Scientist: The target is a DUF4376 domain-containing protein from Rhodobacterales: MSNIDMSQIITAEDKAAAEQASRKAGLFAERERRLAAGTTFNLSFGPLPMQGRPQDQATITALLQLANMRITAEDTSPLTFRDAVNTIHSLSPTEMIEAATAGMAWVEAVMAASWALVDSGDIPADYTDDAHWPA

The starting minibinder is: SLREQIEAVIEEAARFDPAFGRALQFFFDNFSKGPEGRRRARRLYELIQAAPSPKEQIQKFVEFMQALSSEQ

Colleague: All structures and binding outcomes here are computed predictions, not measurements.

Scientist: Binder Ser69 grazes target Arg53, Gln55 and Asp56, while binder Ser70 rests against target Arg82. Does changing Ser69 to His and Ser70 to Ala reduce binding?

Colleague: No, predicted binding increases, and this becomes the parent sequence. His69 hydrogen-bonds to target Gln51 and Asn86 and meets Arg82 and Ala84, while Ala70 keeps the Arg82 contact. Histidine's longer reach may explain the gain.

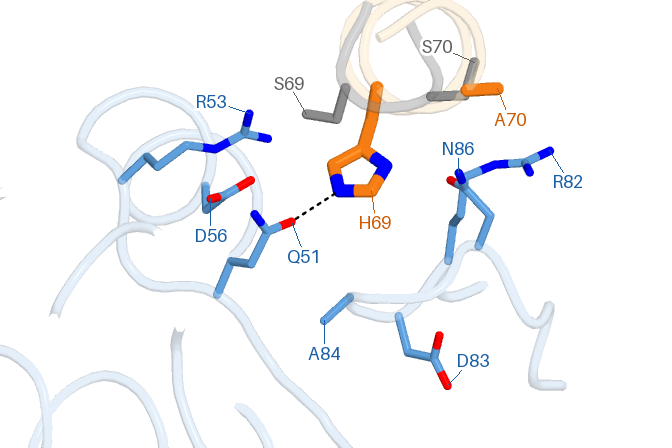
Ser69 to His and Ser70 to Ala (old side chains gray, new orange), with target Gln51, Arg82, Ala84 and Asn86 in blue. In every panel, a dashed line is a polar contact in that particular model; the text goes by what most predictions agree on, which may be fewer bonds.

Scientist: Binder Lys55 touches target Met69 near the like-charged Arg70, and binder Gln66 hydrogen-bonds to the target backbone at Thr80 and Arg82. What verdict would you give Lys55 to Arg with Gln66 to Arg?

Colleague: Very unfavourable; predicted binding drops sharply. No reliable pose emerges. Arginine may be unable to reproduce glutamine's backbone bonds, though either change could be responsible.

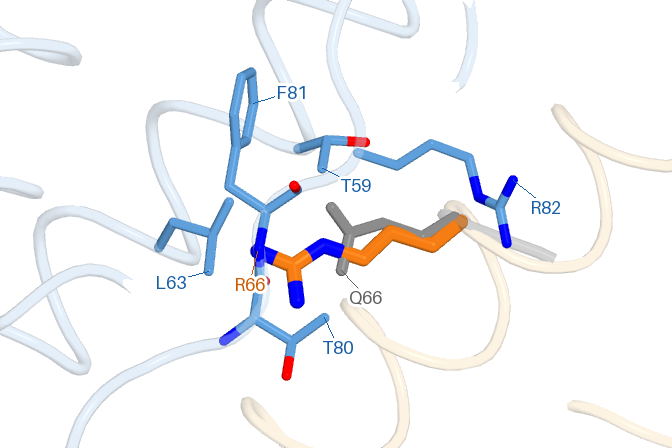
Gln66 to Arg, overlaid on the parent pose beside target Thr80 and Arg82.

Scientist: Binder Phe26 lies against target Pro54 and Gln55; binder Arg39 and Leu47 make no lasting contact. What are Phe26 to Ile, Arg39 to Glu and Leu47 to Ala likely to do to binding?

Colleague: Likely enhance it greatly, so all three carry forward. Ile26 meets target Pro54 and Ala58, a suitably nonpolar patch. Binder Ala19 gains target Gln65, and binder Lys55 is no longer near target Arg70, perhaps easing repulsion. No single change can take the credit.

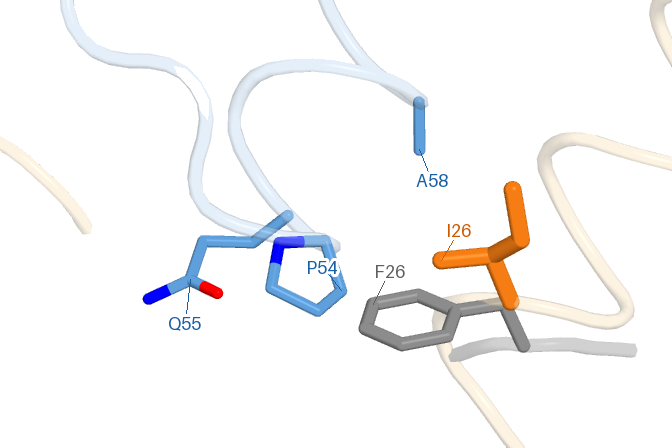
Phe26 to Ile beside target Pro54, Gln55 and Ala58.

Scientist: Given those contacts, does changing binder Ala19 to Ser and Ile26 to Pro reduce binding?

Colleague: Yes, predicted binding falls steeply. Ser19 only brushes target Glu108, and Pro26 has no stable contact. Proline lacks a backbone amide hydrogen and probably disturbs the binder's second helix.

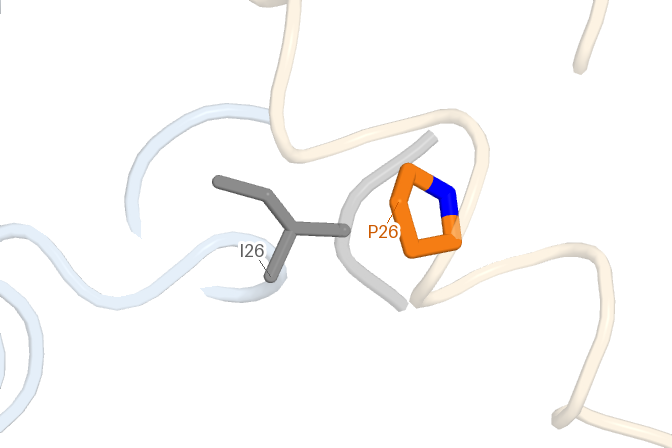
Ile26 to Pro, with the parent binder overlaid on the new pose.

Scientist: Binder Gln59 skims target Leu66 and Arg70, while binder Val62 nestles against target Ala62, Leu63 and Leu66. Your verdict on Gln59 to Trp with Val62 to Ala?

Colleague: Unfavourable; computed binding goes far down, with no dependable pose. Alanine may underfill that hydrophobic patch, or tryptophan may crowd it.

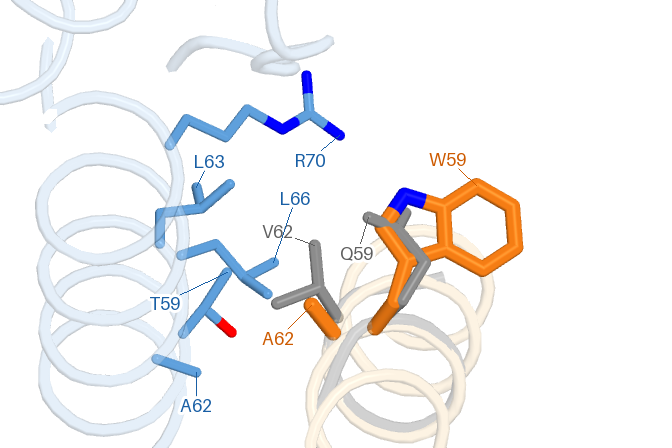
Val62 to Ala and Gln59 to Trp on the parent pose, near target Ala62, Leu63 and Leu66.

Scientist: Binder Ile58 sits against target Ala62 and Leu66. What's Ile58 to Val likely to do, with its lightly touching neighbour changed from Gln59 to Met?

Colleague: Likely diminish binding greatly. Both new residues reach target Leu66, and Val58 trades target Ala62 for Gln65. Binder Ala19 and Gln66 lose their packing against target Gln65 and Arg82, respectively, suggesting a poorer overall fit.

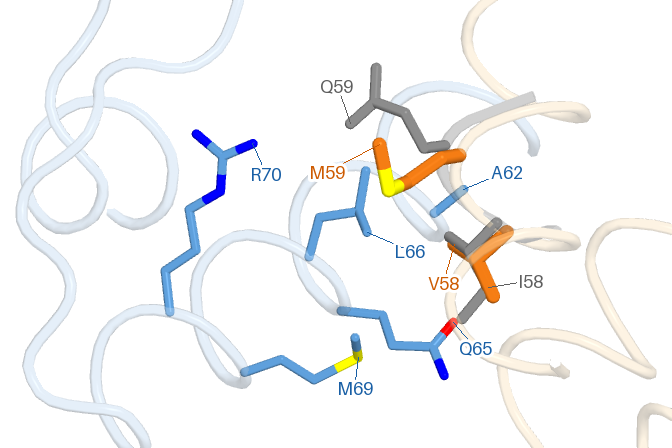
Ile58 to Val and Gln59 to Met beside target Ala62, Gln65 and Leu66.

Scientist: Binder His69 bonds to target Gln51 and Asn86, and both it and Ala70 touch target Arg82. Does reverting His69 to Ser and Ala70 to Ser reduce binding?

Colleague: Yes, it reduces predicted binding. Ser70 still meets target Arg82, but Ser69 loses the hydrogen bonds, which suggests histidine is the more useful of the pair.

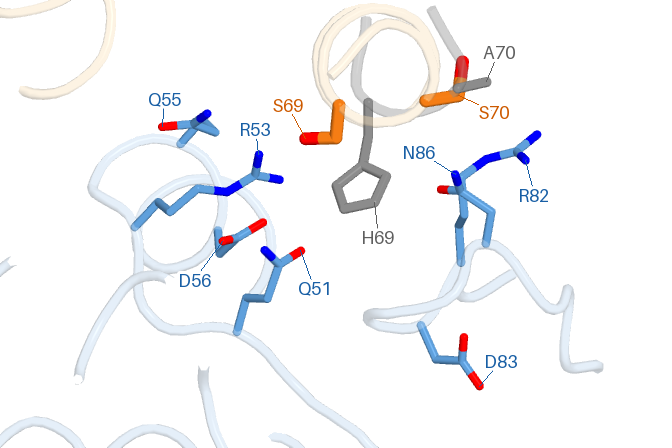
His69 to Ser and Ala70 to Ser beside target Gln51, Arg82 and Asn86.

Scientist: Binder Asp17 and Ala19 both lean on target Gln65. How would you judge Asp17 to Thr with Ala19 to Trp?

Colleague: Unfavourable; modelled binding is much lower. Trp19 covers target Thr61, Ala62 and Gln65, but Thr17 disengages and binder Ala23 loses target Ala58. The bulky ring may prop the surfaces apart.

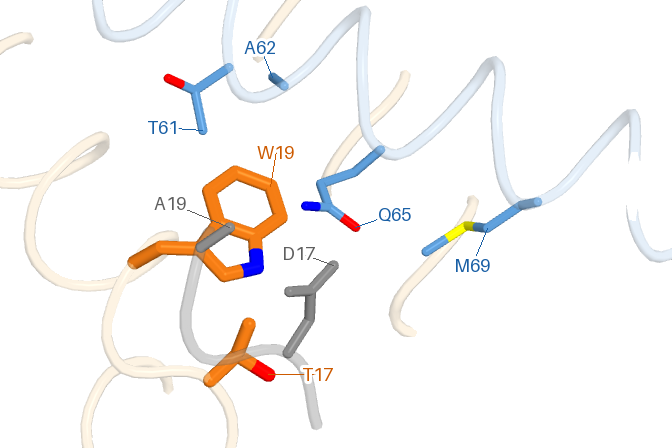
Ala19 to Trp and Asp17 to Thr beside target Thr61, Ala62 and Gln65.

Scientist: Binder Phe16 touches target Met69, Phe61 covers target Ala58 and Ala62, and Ala70 meets target Arg82. What are Phe16 to Ile, Phe61 to Leu and Ala70 to Pro likely to do?

Colleague: Likely weaken binding severely. The pose is uncertain; lost aromatic packing and a proline in the last helix are both plausible causes.

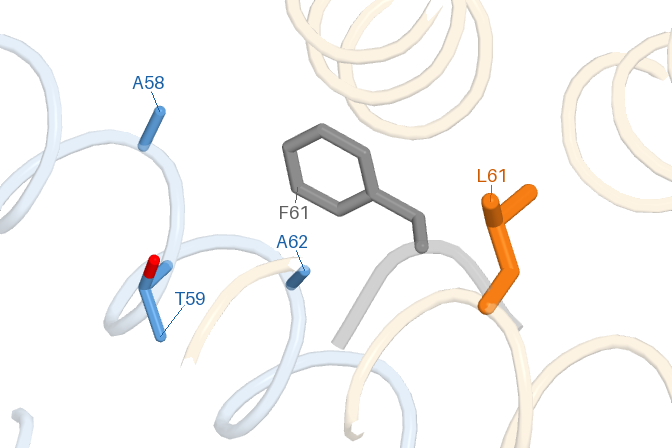
Phe61 to Leu beside target Ala58, Thr59 and Ala62.

Scientist: Binder Asn30 just reaches target Pro54, while Ile58 contacts target Ala62 and Leu66. Does Asn30 to Leu with Ile58 to Ala reduce binding?

Colleague: Yes, the predicted loss is large, and no clear pose remains. Together with the valine mutant, this suggests position 58 needs isoleucine's bulk, though neither mutant isolates it.

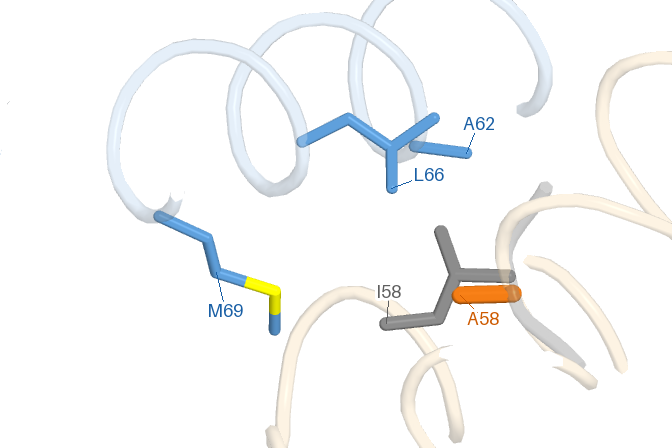
Ile58 to Ala on the parent pose, near target Ala62, Leu66 and Met69.

Scientist: Binder Ala14 has no regular target contact, and Lys55 touches target Met69. What's your verdict on Ala14 to Phe with Lys55 to Gln?

Colleague: Favourable; predicted binding goes up, and both join the parent sequence. Phe14 stays unengaged and binder Gln55 keeps target Met69, so the contacts don't explain the gain.

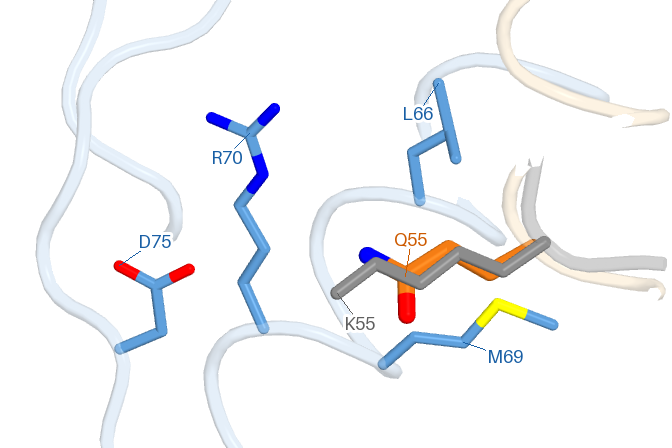
Lys55 to Gln beside target Leu66, Met69 and Arg70.

Scientist: Binder Phe31 touches target Gln55, Ile58 meets target Ala62, Leu66 and Met69, and Gln66 bonds to the target backbone. What would you expect from Phe31 to Thr, Ile58 to Lys and Gln66 to Leu?

Colleague: Much weaker predicted binding, without a trustworthy pose. Lysine brings charge to a hydrophobic patch and leucine's side chain cannot hydrogen-bond; either could contribute, as could losing the ring.

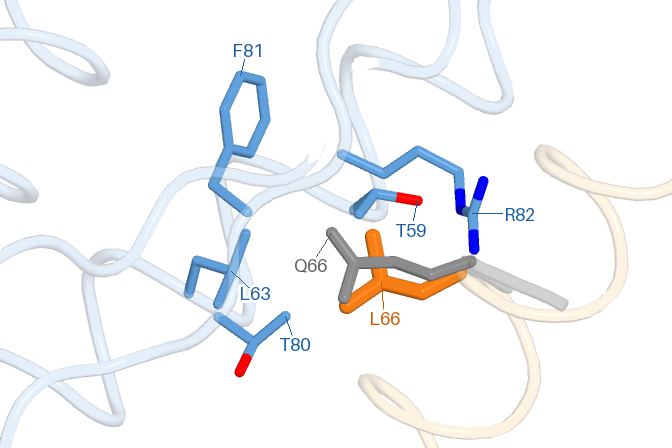
Gln66 to Leu on the parent pose, near target Thr80, Phe81 and Arg82.

Scientist: Binder Ile26 contacts target Pro54 and Ala58, and binder Gln55 contacts target Met69. Does Ile26 to Phe with Gln55 to Ile reduce binding?

Colleague: Yes, computed binding declines. Phe26 keeps the same partners, while Ile55 only grazes target Leu66 and Met69. That looser contact may be the cost, even though binder Phe16 picks up Met69.

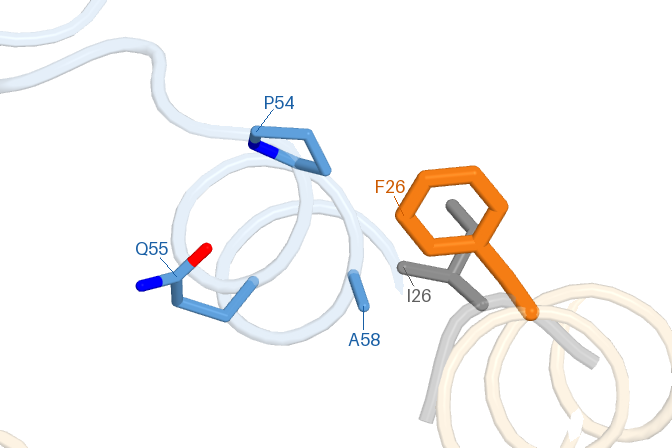
Ile26 to Phe beside target Pro54, Gln55 and Ala58.

Scientist: And your verdict on Ile26 to Phe paired with Phe61 to Met, replacing the binder ring over target Ala58 and Ala62?

Colleague: Favourable; predicted binding rises, and both are kept. The pose shifts: Phe26 spans target Pro54, Gln55 and Ala58, while Met61 has no persistent contact. Binder Phe16 gains target Gln65 and Met69, and Phe20 gains target Ala62. This aromatic packing may outweigh what the binder loses: Asp17's hydrogen bond and Ala19's contact with target Gln65, and Ile58's contact with target Ala62. Phe26's value seems to depend on the accompanying changes.

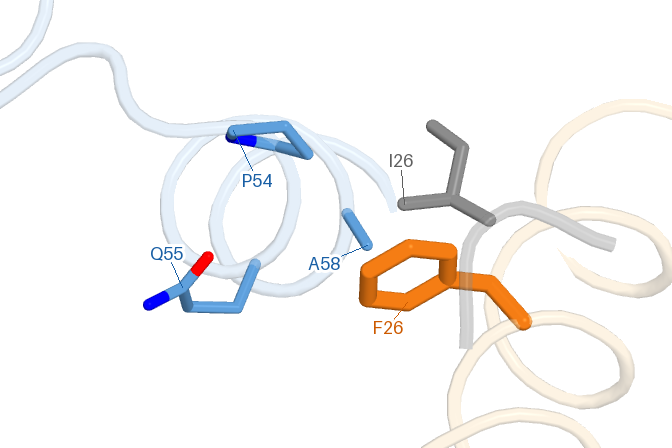
Ile26 to Phe, shown with target Pro54, Gln55 and Ala58.

Scientist: Binder Asp17 still touches target Gln65, and Phe31 touches target Gln55. What are Asp17 to Thr and Phe31 to Gln likely to do?

Colleague: Likely diminish binding greatly, leaving the pose unresolved. Aspartate may support the binder's loop, and flexible glutamine may be a poor substitute for a flat ring.

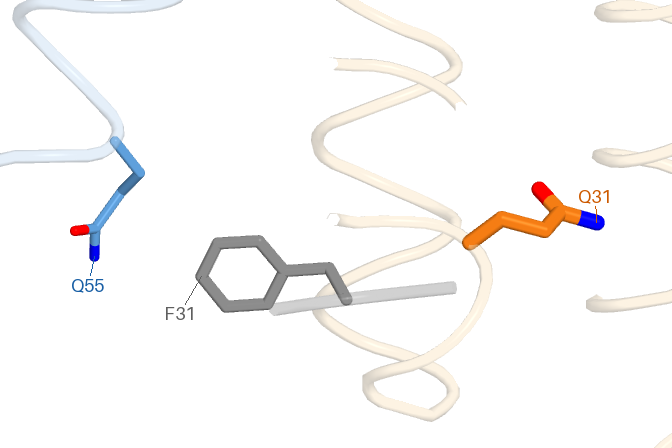
Phe31 to Gln on the parent pose, near target Gln55.

Scientist: Binder Gln55 meets target Met69, while binder His69 now lies against target Gln55 and hydrogen-bonds to Asp56. Does changing binder Gln55 to Phe and His69 to Arg reduce binding?

Colleague: Yes, predicted binding plunges, and the binder cannot be placed reliably. Arginine could in principle pair with target Asp56, so its shape, or the bulk of Phe55, may be the obstacle.

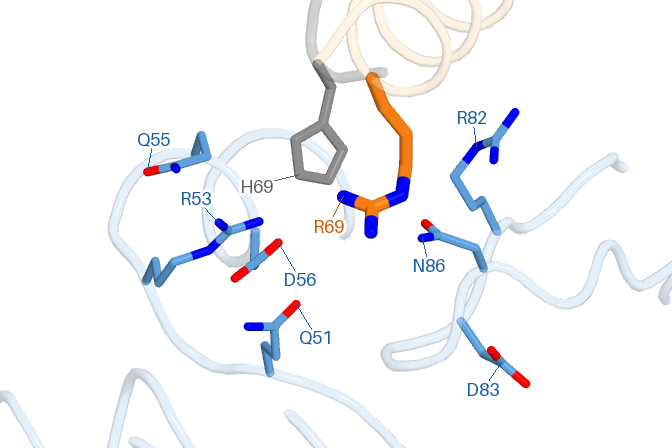
His69 to Arg on the parent pose, near target Arg53, Gln55, Asp56 and Arg82.

Scientist: Which design comes out best?

Colleague: The one carrying Ala14 to Phe, Arg39 to Glu, Leu47 to Ala, Lys55 to Gln, Phe61 to Met, Ser69 to His and Ser70 to Ala. It has a confidently modelled interface and is predicted to bind far better than the start: SLREQIEAVIEEAFRFDPAFGRALQFFFDNFSKGPEGRERARRLYEAIQAAPSPQEQIQKMVEFMQALHAEQ

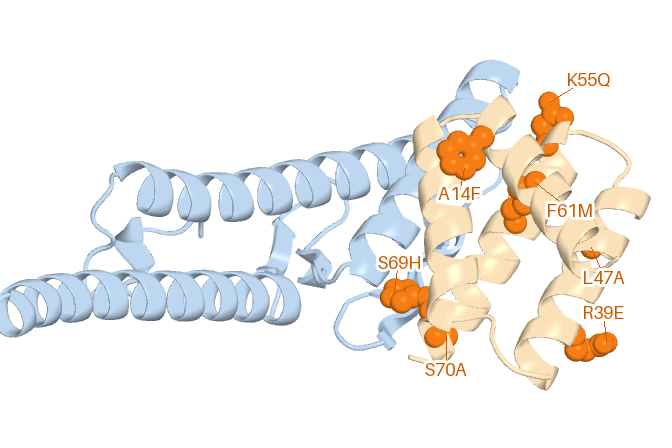
The final complex, with the target pale blue, the binder pale orange and side chains differing from the start as orange spheres.

Scientist: So what does this target want from a binder?

Colleague: The predictions favour nonpolar cover along its helix. Binder Phe26, Phe27 and Phe31 gather around target Gln55, little Ala23 fits target Ala58, and Phe16 and Phe20 meet target Gln65. Binder Ile58, Val62 and Met65 cover target Met69, Leu66 and Ala62, respectively.

Alongside that, they favour hydrogen-bonding side chains: binder His69 for target Asp56, Gln66 for the target's Thr80 backbone and Gln59 for target Arg70. Glutamine also appears to suit binder position 55.

They argue against helical prolines, shrinking Ile58 or Val62, charge at 58, tryptophan at 19, and replacing Asp17, Phe31 or Gln66 in the binder. Since the changes always come in groups, each of these preferences remains an inference.